Fitting a nanobody to acylphosphatase

The site on this acylphosphatase from Apocrita posed a mixed chemical problem: a binder had to accommodate positive charges on a helix, nonpolar side chains on a strand, and a loop offering backbone hydrogen bonds. The structures and binding outcomes described here came from prediction, not experiment.

Target sequence: MQAVDDPLCREPLISVEFEVFGKVQGVYFPKYVKDICLQLKICGWVKNSKTGTILGKMQGPRALVDQMAQWLTSVGSPGSEIHHCEFTNWETVTKQQYQGFMIRF

Starting nanobody: EVQLVESGGGLVQPGGSLRLSCAASGGISSGDYMGWFRQAPGKEREFVAAIDLGDGETAYADSVKGRFTISADNSKNTAYLQMNSLKPEDTAVYYCAKQNDYGDEDWGQGTLVTVSS

Predicted complex (target, then binder):
Amino acid sequence: MQAVDDPLCREPLISVEFEVFGKVQGVYFPKYVKDICLQLKICGWVKNSKTGTILGKMQGPRALVDQMAQWLTSVGSPGSEIHHCEFTNWETVTKQQYQGFMIRF
Amino acid sequence: EVQLVESGGGLVQPGGSLRLSCAASGGISSGDYMGWFRQAPGKEREFVAAIDLGDGETAYADSVKGRFTISADNSKNTAYLQMNSLKPEDTAVYYCAKQNDYGDEDWGQGTLVTVSS
């Protein structure tokens, strides 16, 4: 472990995939996800799935990813009804692998 | 049902420019996303560029960033892809796509872009 005053010591970057279940499409859910993630400097992508869910991947500092996960689970876009949210493929990464946050096809 | 019609493809020399257009019958709305994808022979279709029709935010594949610009004119129900500084590796069939806020996708028939001497 490097010295405690090393300026290059960074909070770990976390990568996670998510799927939000419920009445979550047709309520601009991906746009809200994109806007919040851009504000939090979380990178990744989000989309409406063919099965009626919201799918995505996000990467950022652990605290900010946890904050976004809470929003995905408990808040959502106005008019959404979140039944549950799944988070998978948690891993630590050495750098953010996407430039910004985008809505995918 | 929405139909997407691409135009503007053709043969161009390296370093040249082309502008692709995608007209959407049935209209476009601020809840829609439009994008361009391309497929070279023997390769998988790959993302090129996309635009959020509500706020105008854009995204690009790394391979085209700085050379290609996506835009849209909502009053004309049309998206555009301005392609500058074209390279032989940009040779592909270019497809326009539109996605609504329910994940429904519409795809065009494609327009061929060939970049060669």

Numbering runs sequentially along each chain, without an antibody scheme. In the starting model, the binder's CDR2 faced the target's helical K31 and K34, and its CDR3 reached the loop at G26 and Y28. Framework and CDR residues shared the target's M102, I103 and F105. Each round altered the best design so far, called the reference.

Round 1. Y33R/A50V changed binder Y33 in CDR1, which lay against target I103, and A50 in CDR2, which grazed target F105. Computed against the starting design, the pair was positive for binding and became the reference. The pose shifted. R33 hydrogen-bonded to the target's I103 backbone and packed along I103, R104 and F105, while V50 met M102 and F105. Binder D55 lost its salt bridge to target K31 but escaped the like charge of D35. Fuller coverage of the nonpolar strand probably helped, though neither substitution was tested alone.

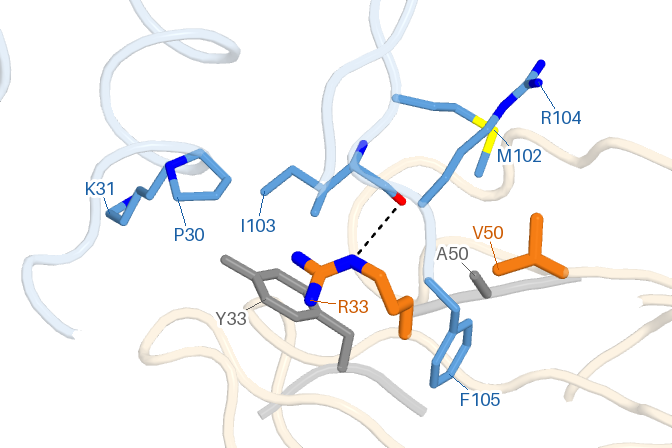
Y33R/A50V near target M102, I103, R104 and F105, with old side chains in gray, new ones in orange and target residues in blue. The close-ups each come from a single predicted structure, whose polar contacts are dashed; a bond that most other predictions lack is treated as absent in the text.

Round 2. I51T/Y102Q replaced a CDR2 isoleucine that brushed target M102 and a CDR3 tyrosine resting on target G26 and Y28. Placed in the reference, the pair left predicted binding about where it was and was not kept. Q102 hydrogen-bonded to and packed against target Y28, T51 made no lasting contact, and binder V50 lost target M102. Gains and losses may have cancelled.

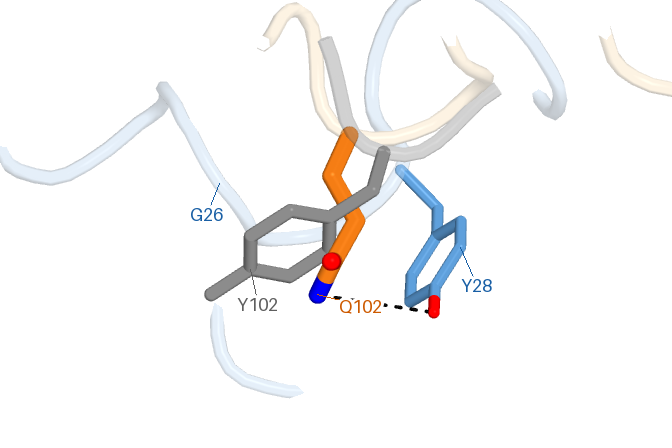
Y102Q beside target G26 and Y28.

Round 3. R33Y/E57D removed the arginine lying along target I103 to F105 and shortened a CDR2 glutamate that touched target Q99 and M102. The change seemed to hurt modelled binding. In a shifted pose, Y33 covered target I103 and F105 without the backbone hydrogen bond, D57 merely skimmed K34, and binder V50 left M102. Thinner packing around that methionine may have contributed.

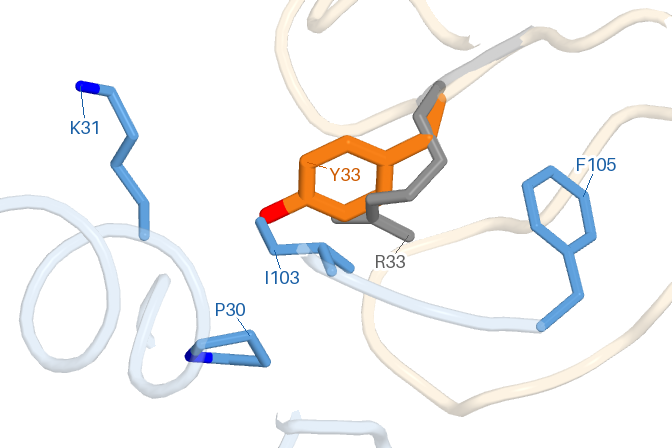
R33Y near target K31, I103 and F105, with the old binder laid onto the new pose.

Round 4. Q99E altered the binder's CDR3 glutamine, which lay against target F105. In terms of predicted binding, it was a large step backward, and no reliable pose emerged. Glutamate has nearly the shape of glutamine, so the likely cost was a negative charge beside an aromatic ring.

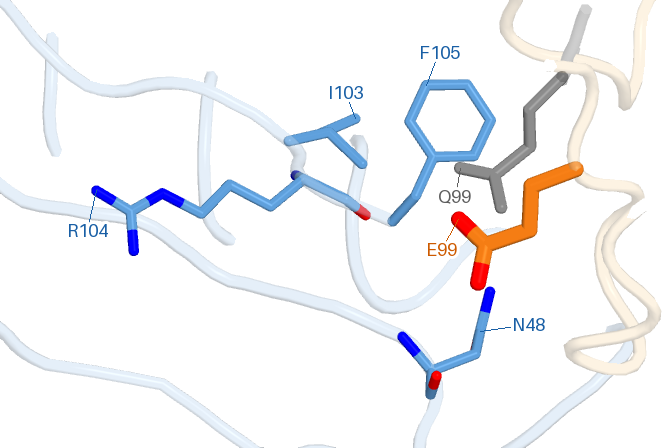
Q99E near target N48, I103, R104 and F105.

Round 5. D101Y replaced the CDR3 aspartate that sat against target Y28 and K31. Computed against the reference, it was strongly negative for binding, and the complex could not be placed with confidence. A small acid plausibly suited the space near the lysine, whereas tyrosine added bulk and removed the charge.

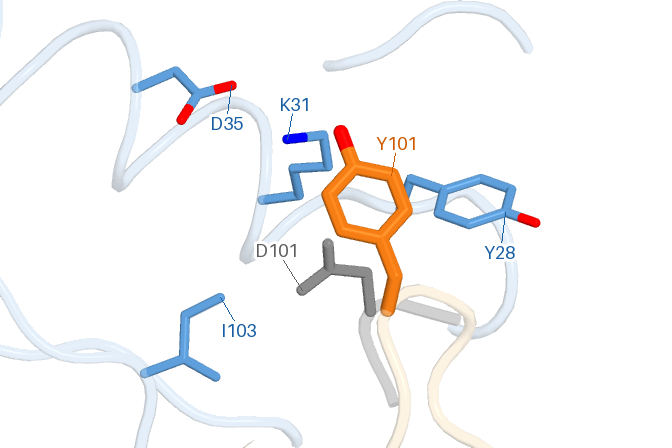
D101Y near target Y28, K31 and D35, with the variant laid onto the earlier pose.

Round 6. R33F/Q99M changed two binder residues touching target F105, of which the arginine also bonded to the I103 backbone. Together they shifted predicted binding unfavorably. Both new side chains still met F105, but the pose moved, the hydrogen bond disappeared, and binder E57 came near the like-charged target D35. Making these positions more hydrophobic apparently did not compensate.

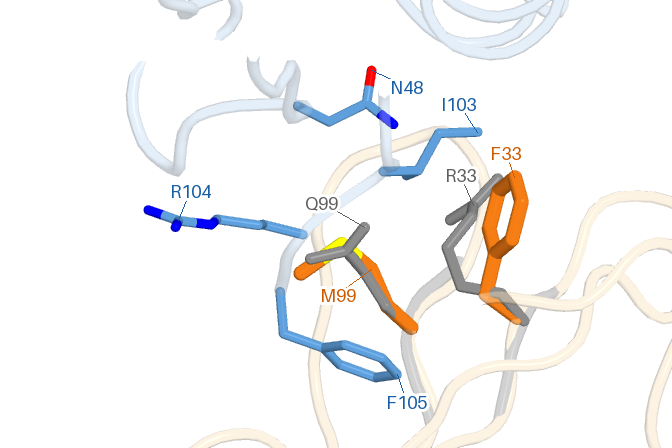
R33F/Q99M near target I103, R104 and F105, with the old binder laid onto the new pose.

Round 7. D52E/G103L lengthened a CDR2 aspartate salt-bridged to target K34 and replaced a CDR3 glycine that grazed target N48. The change seemed to hurt badly in the prediction, leaving no trustworthy pose. The longer acid may have misaligned the salt bridge, or leucine may have crowded the loop.

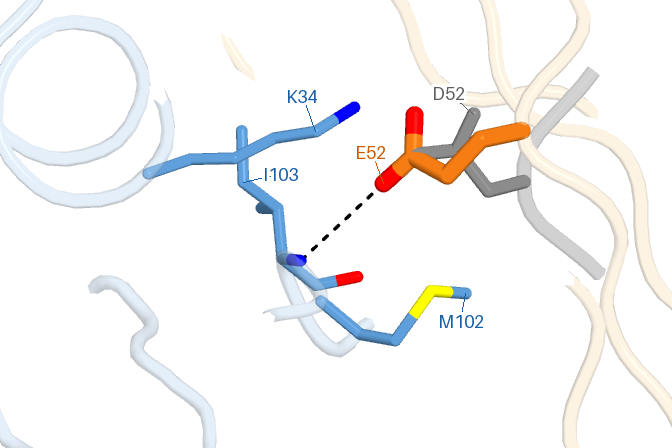
D52E near target K34, M102 and I103.

Round 8. G103E changed that binder glycine beside target N48 on its own. For computed binding, it was a major step backward, even though E103 packed against N48 and hydrogen-bonded to the target's G26 backbone. The new contacts did not explain the loss. CDR3 may have needed glycine's small size or its backbone freedom.

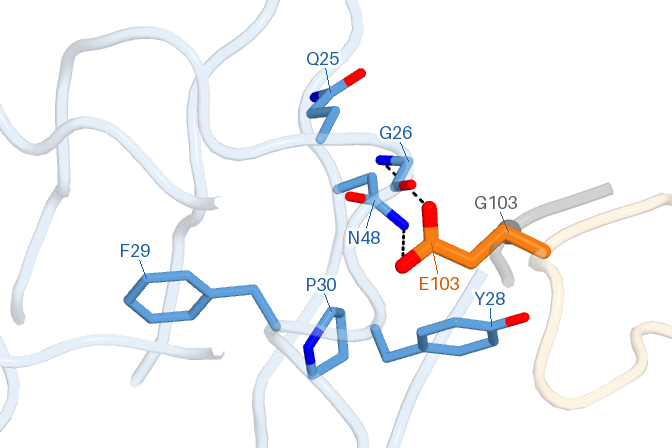
G103E near target G26, Y28 and N48.

Round 9. D101V/G103Q changed both the aspartate against target Y28 and K31 and the glycine near N48. Computed against the reference, the pair was sharply negative for binding and gave no dependable pose. This agreed with the earlier single substitutions at both positions, without showing which mattered more.

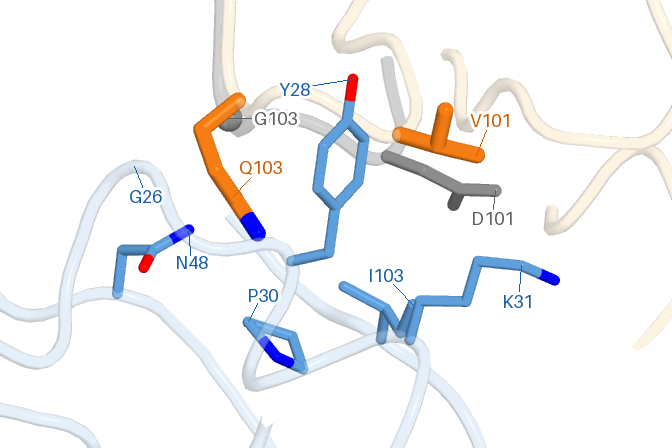
D101V/G103Q near target Y28, K31 and N48, with the variant laid onto the earlier pose.

Round 10. K98I/Y102L replaced a CDR3 lysine at the fringe of target F105 and the tyrosine on target G26 and Y28. The pair shifted predicted binding very favorably and became the reference. I98 still only grazed F105, and L102 touched the same residues as the tyrosine, so the contacts offered little explanation. Isoleucine may have steadied CDR3, or leucine may have fitted the target loop more snugly. In this reference, binder R33 packed on target I103 and F105 without a steady backbone hydrogen bond.

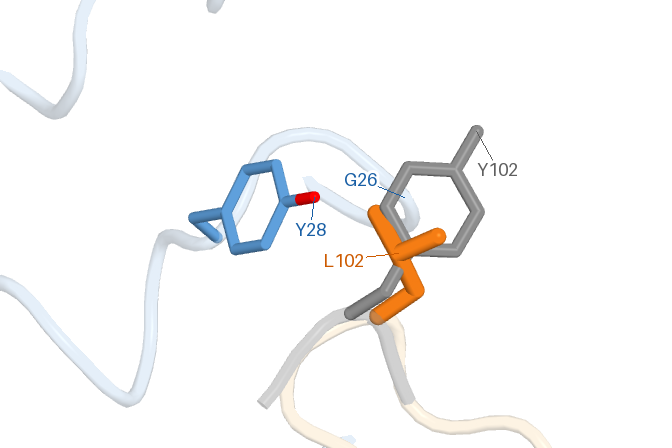
Y102L beside target G26 and Y28.

Round 11. R33N/I98K shortened the binder side chain covering target I103 and F105 and restored the lysine at the edge of F105. The change seemed very harmful to modelled binding, and the pose became uncertain. Asparagine probably lacked arginine's reach, but the returning lysine could equally have been responsible.

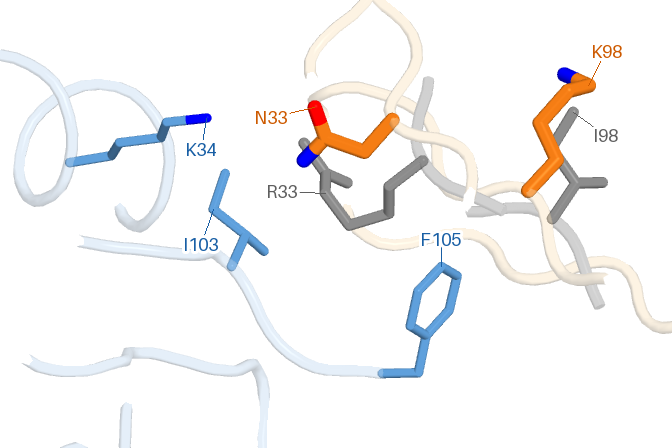
R33N/I98K near target K34, I103 and F105.

Round 12. R33Y/L102Y restored the starting tyrosines in place of the arginine on target I103 and F105 and the leucine on G26 and Y28. In predicted binding, this fell far below the reference. As the pose shifted, Y33 kept only target I103, Y102 slid to Q25 and G26, and binder V50 lost M102 and F105. New salt bridges to the target's lysines apparently could not make up for the lost packing.

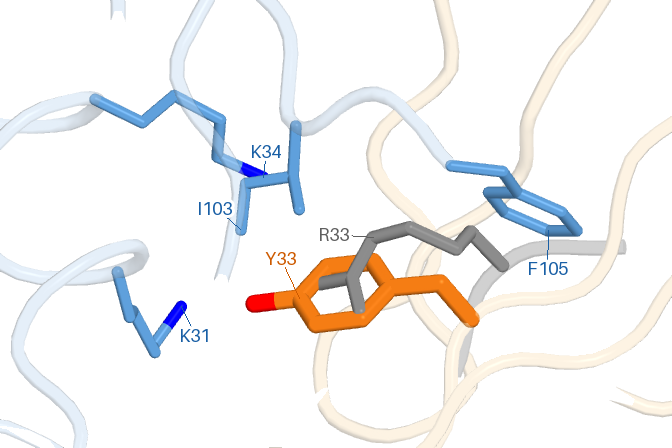
R33Y near target K31, K34, I103 and F105.

Round 13. A59S/I98P changed a CDR2 alanine that brushed target M102 and R104, along with the isoleucine bordering F105. Computed against the reference, the pair was heavily negative for binding, with no convincing pose. Proline removes a backbone hydrogen-bond donor and could have distorted the base of CDR3, although the serine's part was not separated.

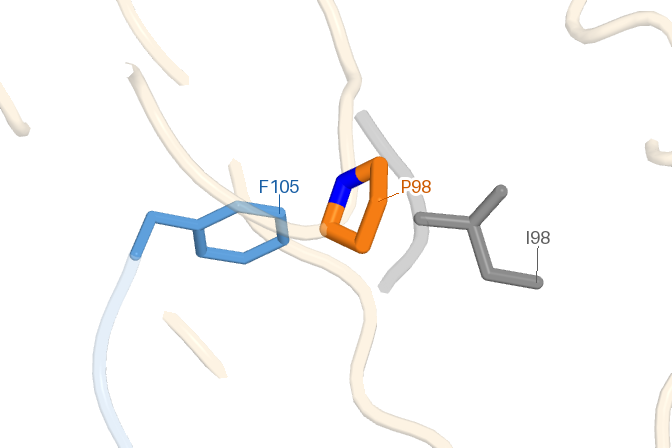
I98P near target F105, with the variant laid onto the earlier pose.

Round 14. E57L replaced the CDR2 glutamate lying against target M102. It shifted predicted binding favorably and was carried forward as the reference. L57 kept M102 and extended over target Q99 and G100. A branched hydrocarbon probably suited the methionine and neighboring backbone better than a carboxylate that prefers water.

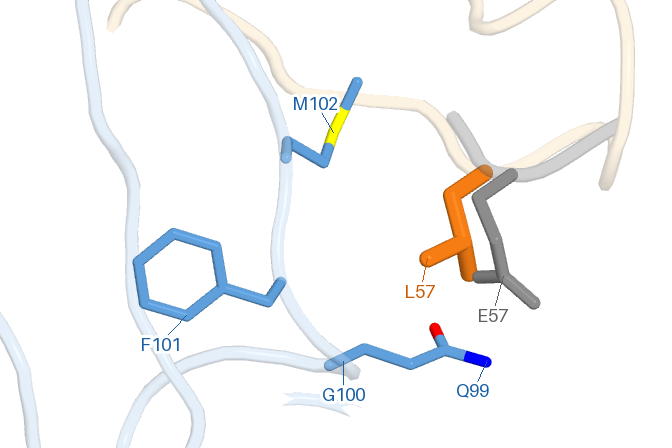
E57L beside target Q99, G100, F101 and M102.

Round 15. Q99H returned to the binder glutamine against target F105. The change seemed to hurt modelled binding severely. H99 still touched F105, while binder L57 lost its contact with the target's own Q99. That small difference hardly explained the drop, but a rigid ring may have fitted less well than a flexible, neutral amide.

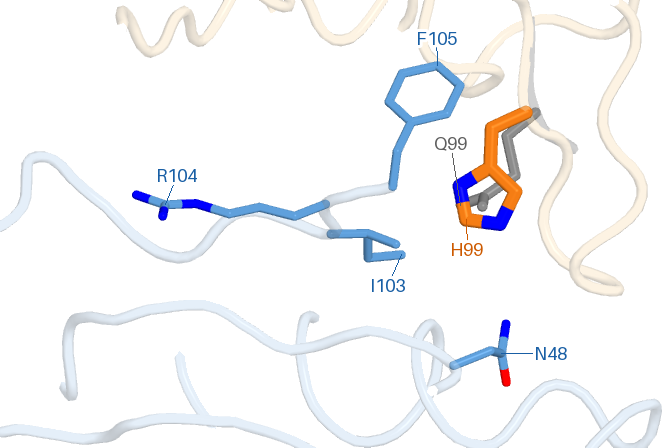
Q99H near target N48, I103, R104 and F105.

Round 16. R33Y/V50A reversed the first round, removing side chains that together covered target M102, I103 and F105. In terms of predicted binding, it was a long step backward. Y33 held only I103 and A50 scarcely reached M102, although binder A59 picked up that methionine. Neither substituted position now touched F105, which suggested that covering this ring was part of the pair's value.

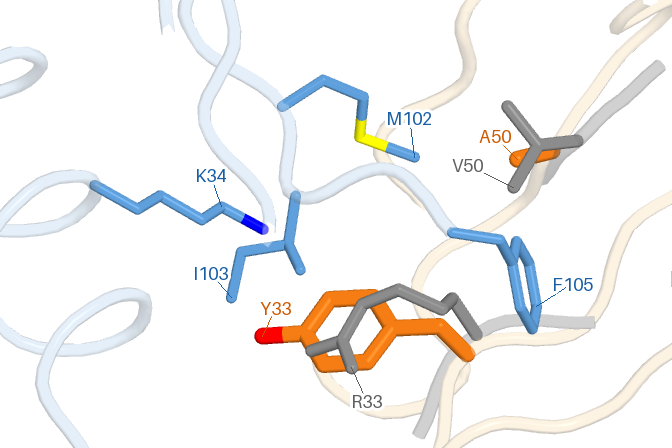
R33Y/V50A near target K34, M102, I103 and F105.

Round 17. L57R/L102P replaced the binder leucine on target Q99, G100 and M102 and the one on G26 and Y28. Computed against the reference, the pair was deeply negative for binding, and no secure pose was found. Arginine would have brought charge to a largely nonpolar contact, and proline could have bent CDR3; either might have sufficed.

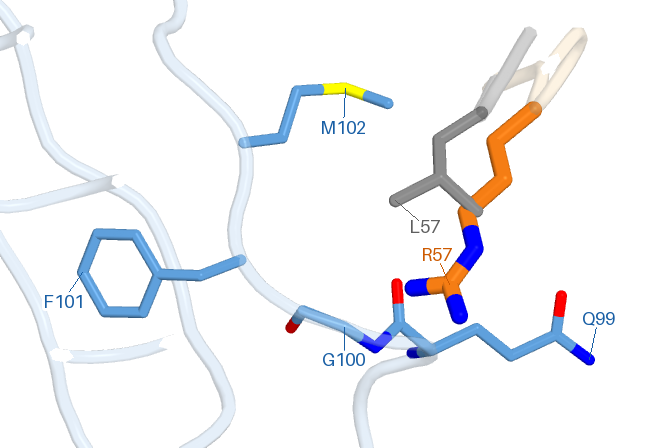
L57R near target Q99, G100, F101 and M102.

Round 18. Q99V/L102Y changed the binder glutamine on target F105 and the leucine on G26 and Y28. The pair shifted predicted binding very unfavorably and left the pose unresolved. Valine, shorter and branched near the backbone, may have been a poor stand-in for glutamine, though the tyrosine's contribution remained unknown.

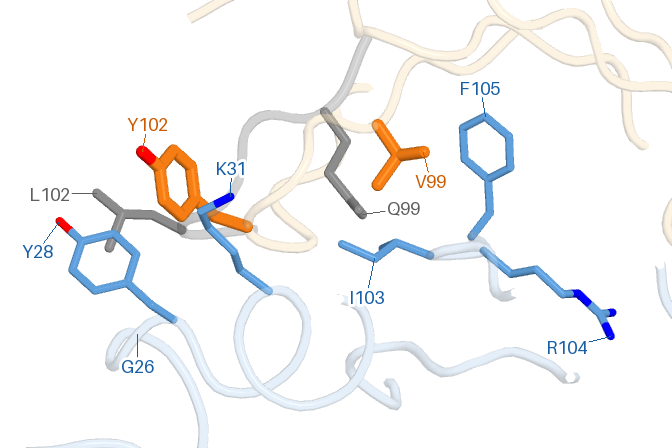
Q99V/L102Y near target G26, Y28, I103 and F105.

Round 19. D101R/E105D reversed the charge of the binder residue against target Y28 and K31 and shortened a CDR3 glutamate touching target F105. The change seemed to do great harm to computed binding, and no credible pose remained. Arginine beside the target lysine would be expected to repel it, and the shorter acid may have fallen short of F105.

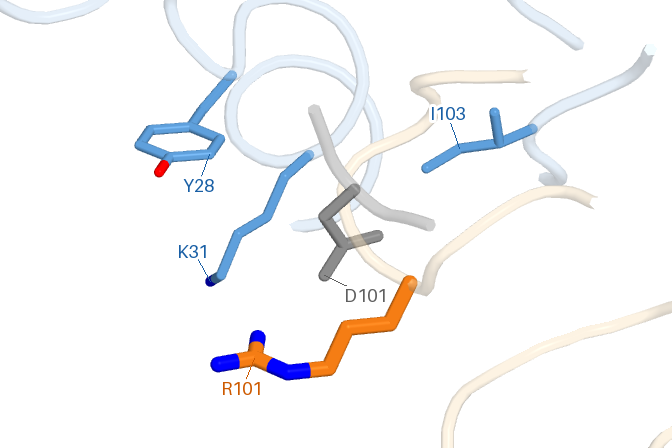
D101R near target Y28, K31 and I103.

The best design came from round 14 and carried Y33R/A50V/E57L/K98I/Y102L. Its interface was modelled with confidence, and its predicted binding was far better than that of the starting nanobody.

Final nanobody: EVQLVESGGGLVQPGGSLRLSCAASGGISSGDRMGWFRQAPGKEREFVAVIDLGDGLTAYADSVKGRFTISADNSKNTAYLQMNSLKPEDTAVYYCAIQNDLGDEDWGQGTLVTVSS

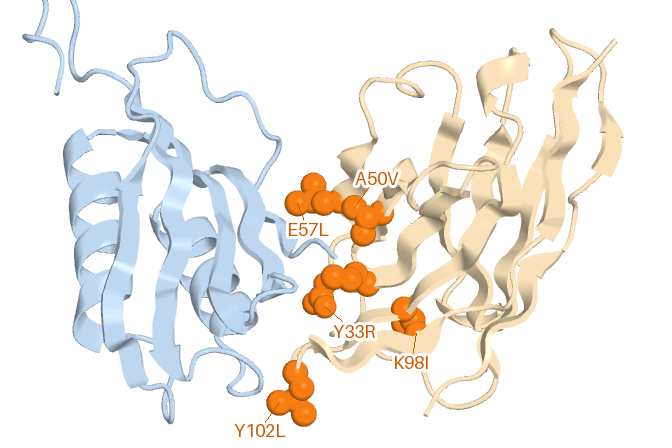
The final complex, with the target in pale blue, the binder in pale orange and the substituted side chains as orange spheres.

The predictions favored a binder that enclosed target F105, using R33, F37, V50, A97, Q99 and E105, and continued along the strand, with R33 on target I103 and V50 and L57 on M102. Aliphatic side chains were favored at binder positions 50, 57, 98 and 102, the last resting on target G26 and Y28. Only leucine 57 earned its gain alone; the other substitutions came in pairs. Facing the helix, the favored design kept short acids, with D52 and D55 paired to target K34 and D101 against Y28 and K31.

The predictions argued against replacing the binder's neutral Q99, its small acidic D101 or its G103, since each suffered even from a single substitution. With less certainty, they also disfavored aromatic or short residues at binder position 33 and proline in CDR3. Extra hydrogen bonds and salt bridges did not by themselves improve predicted binding, which tended to fall when packing on target M102 and F105 was lost.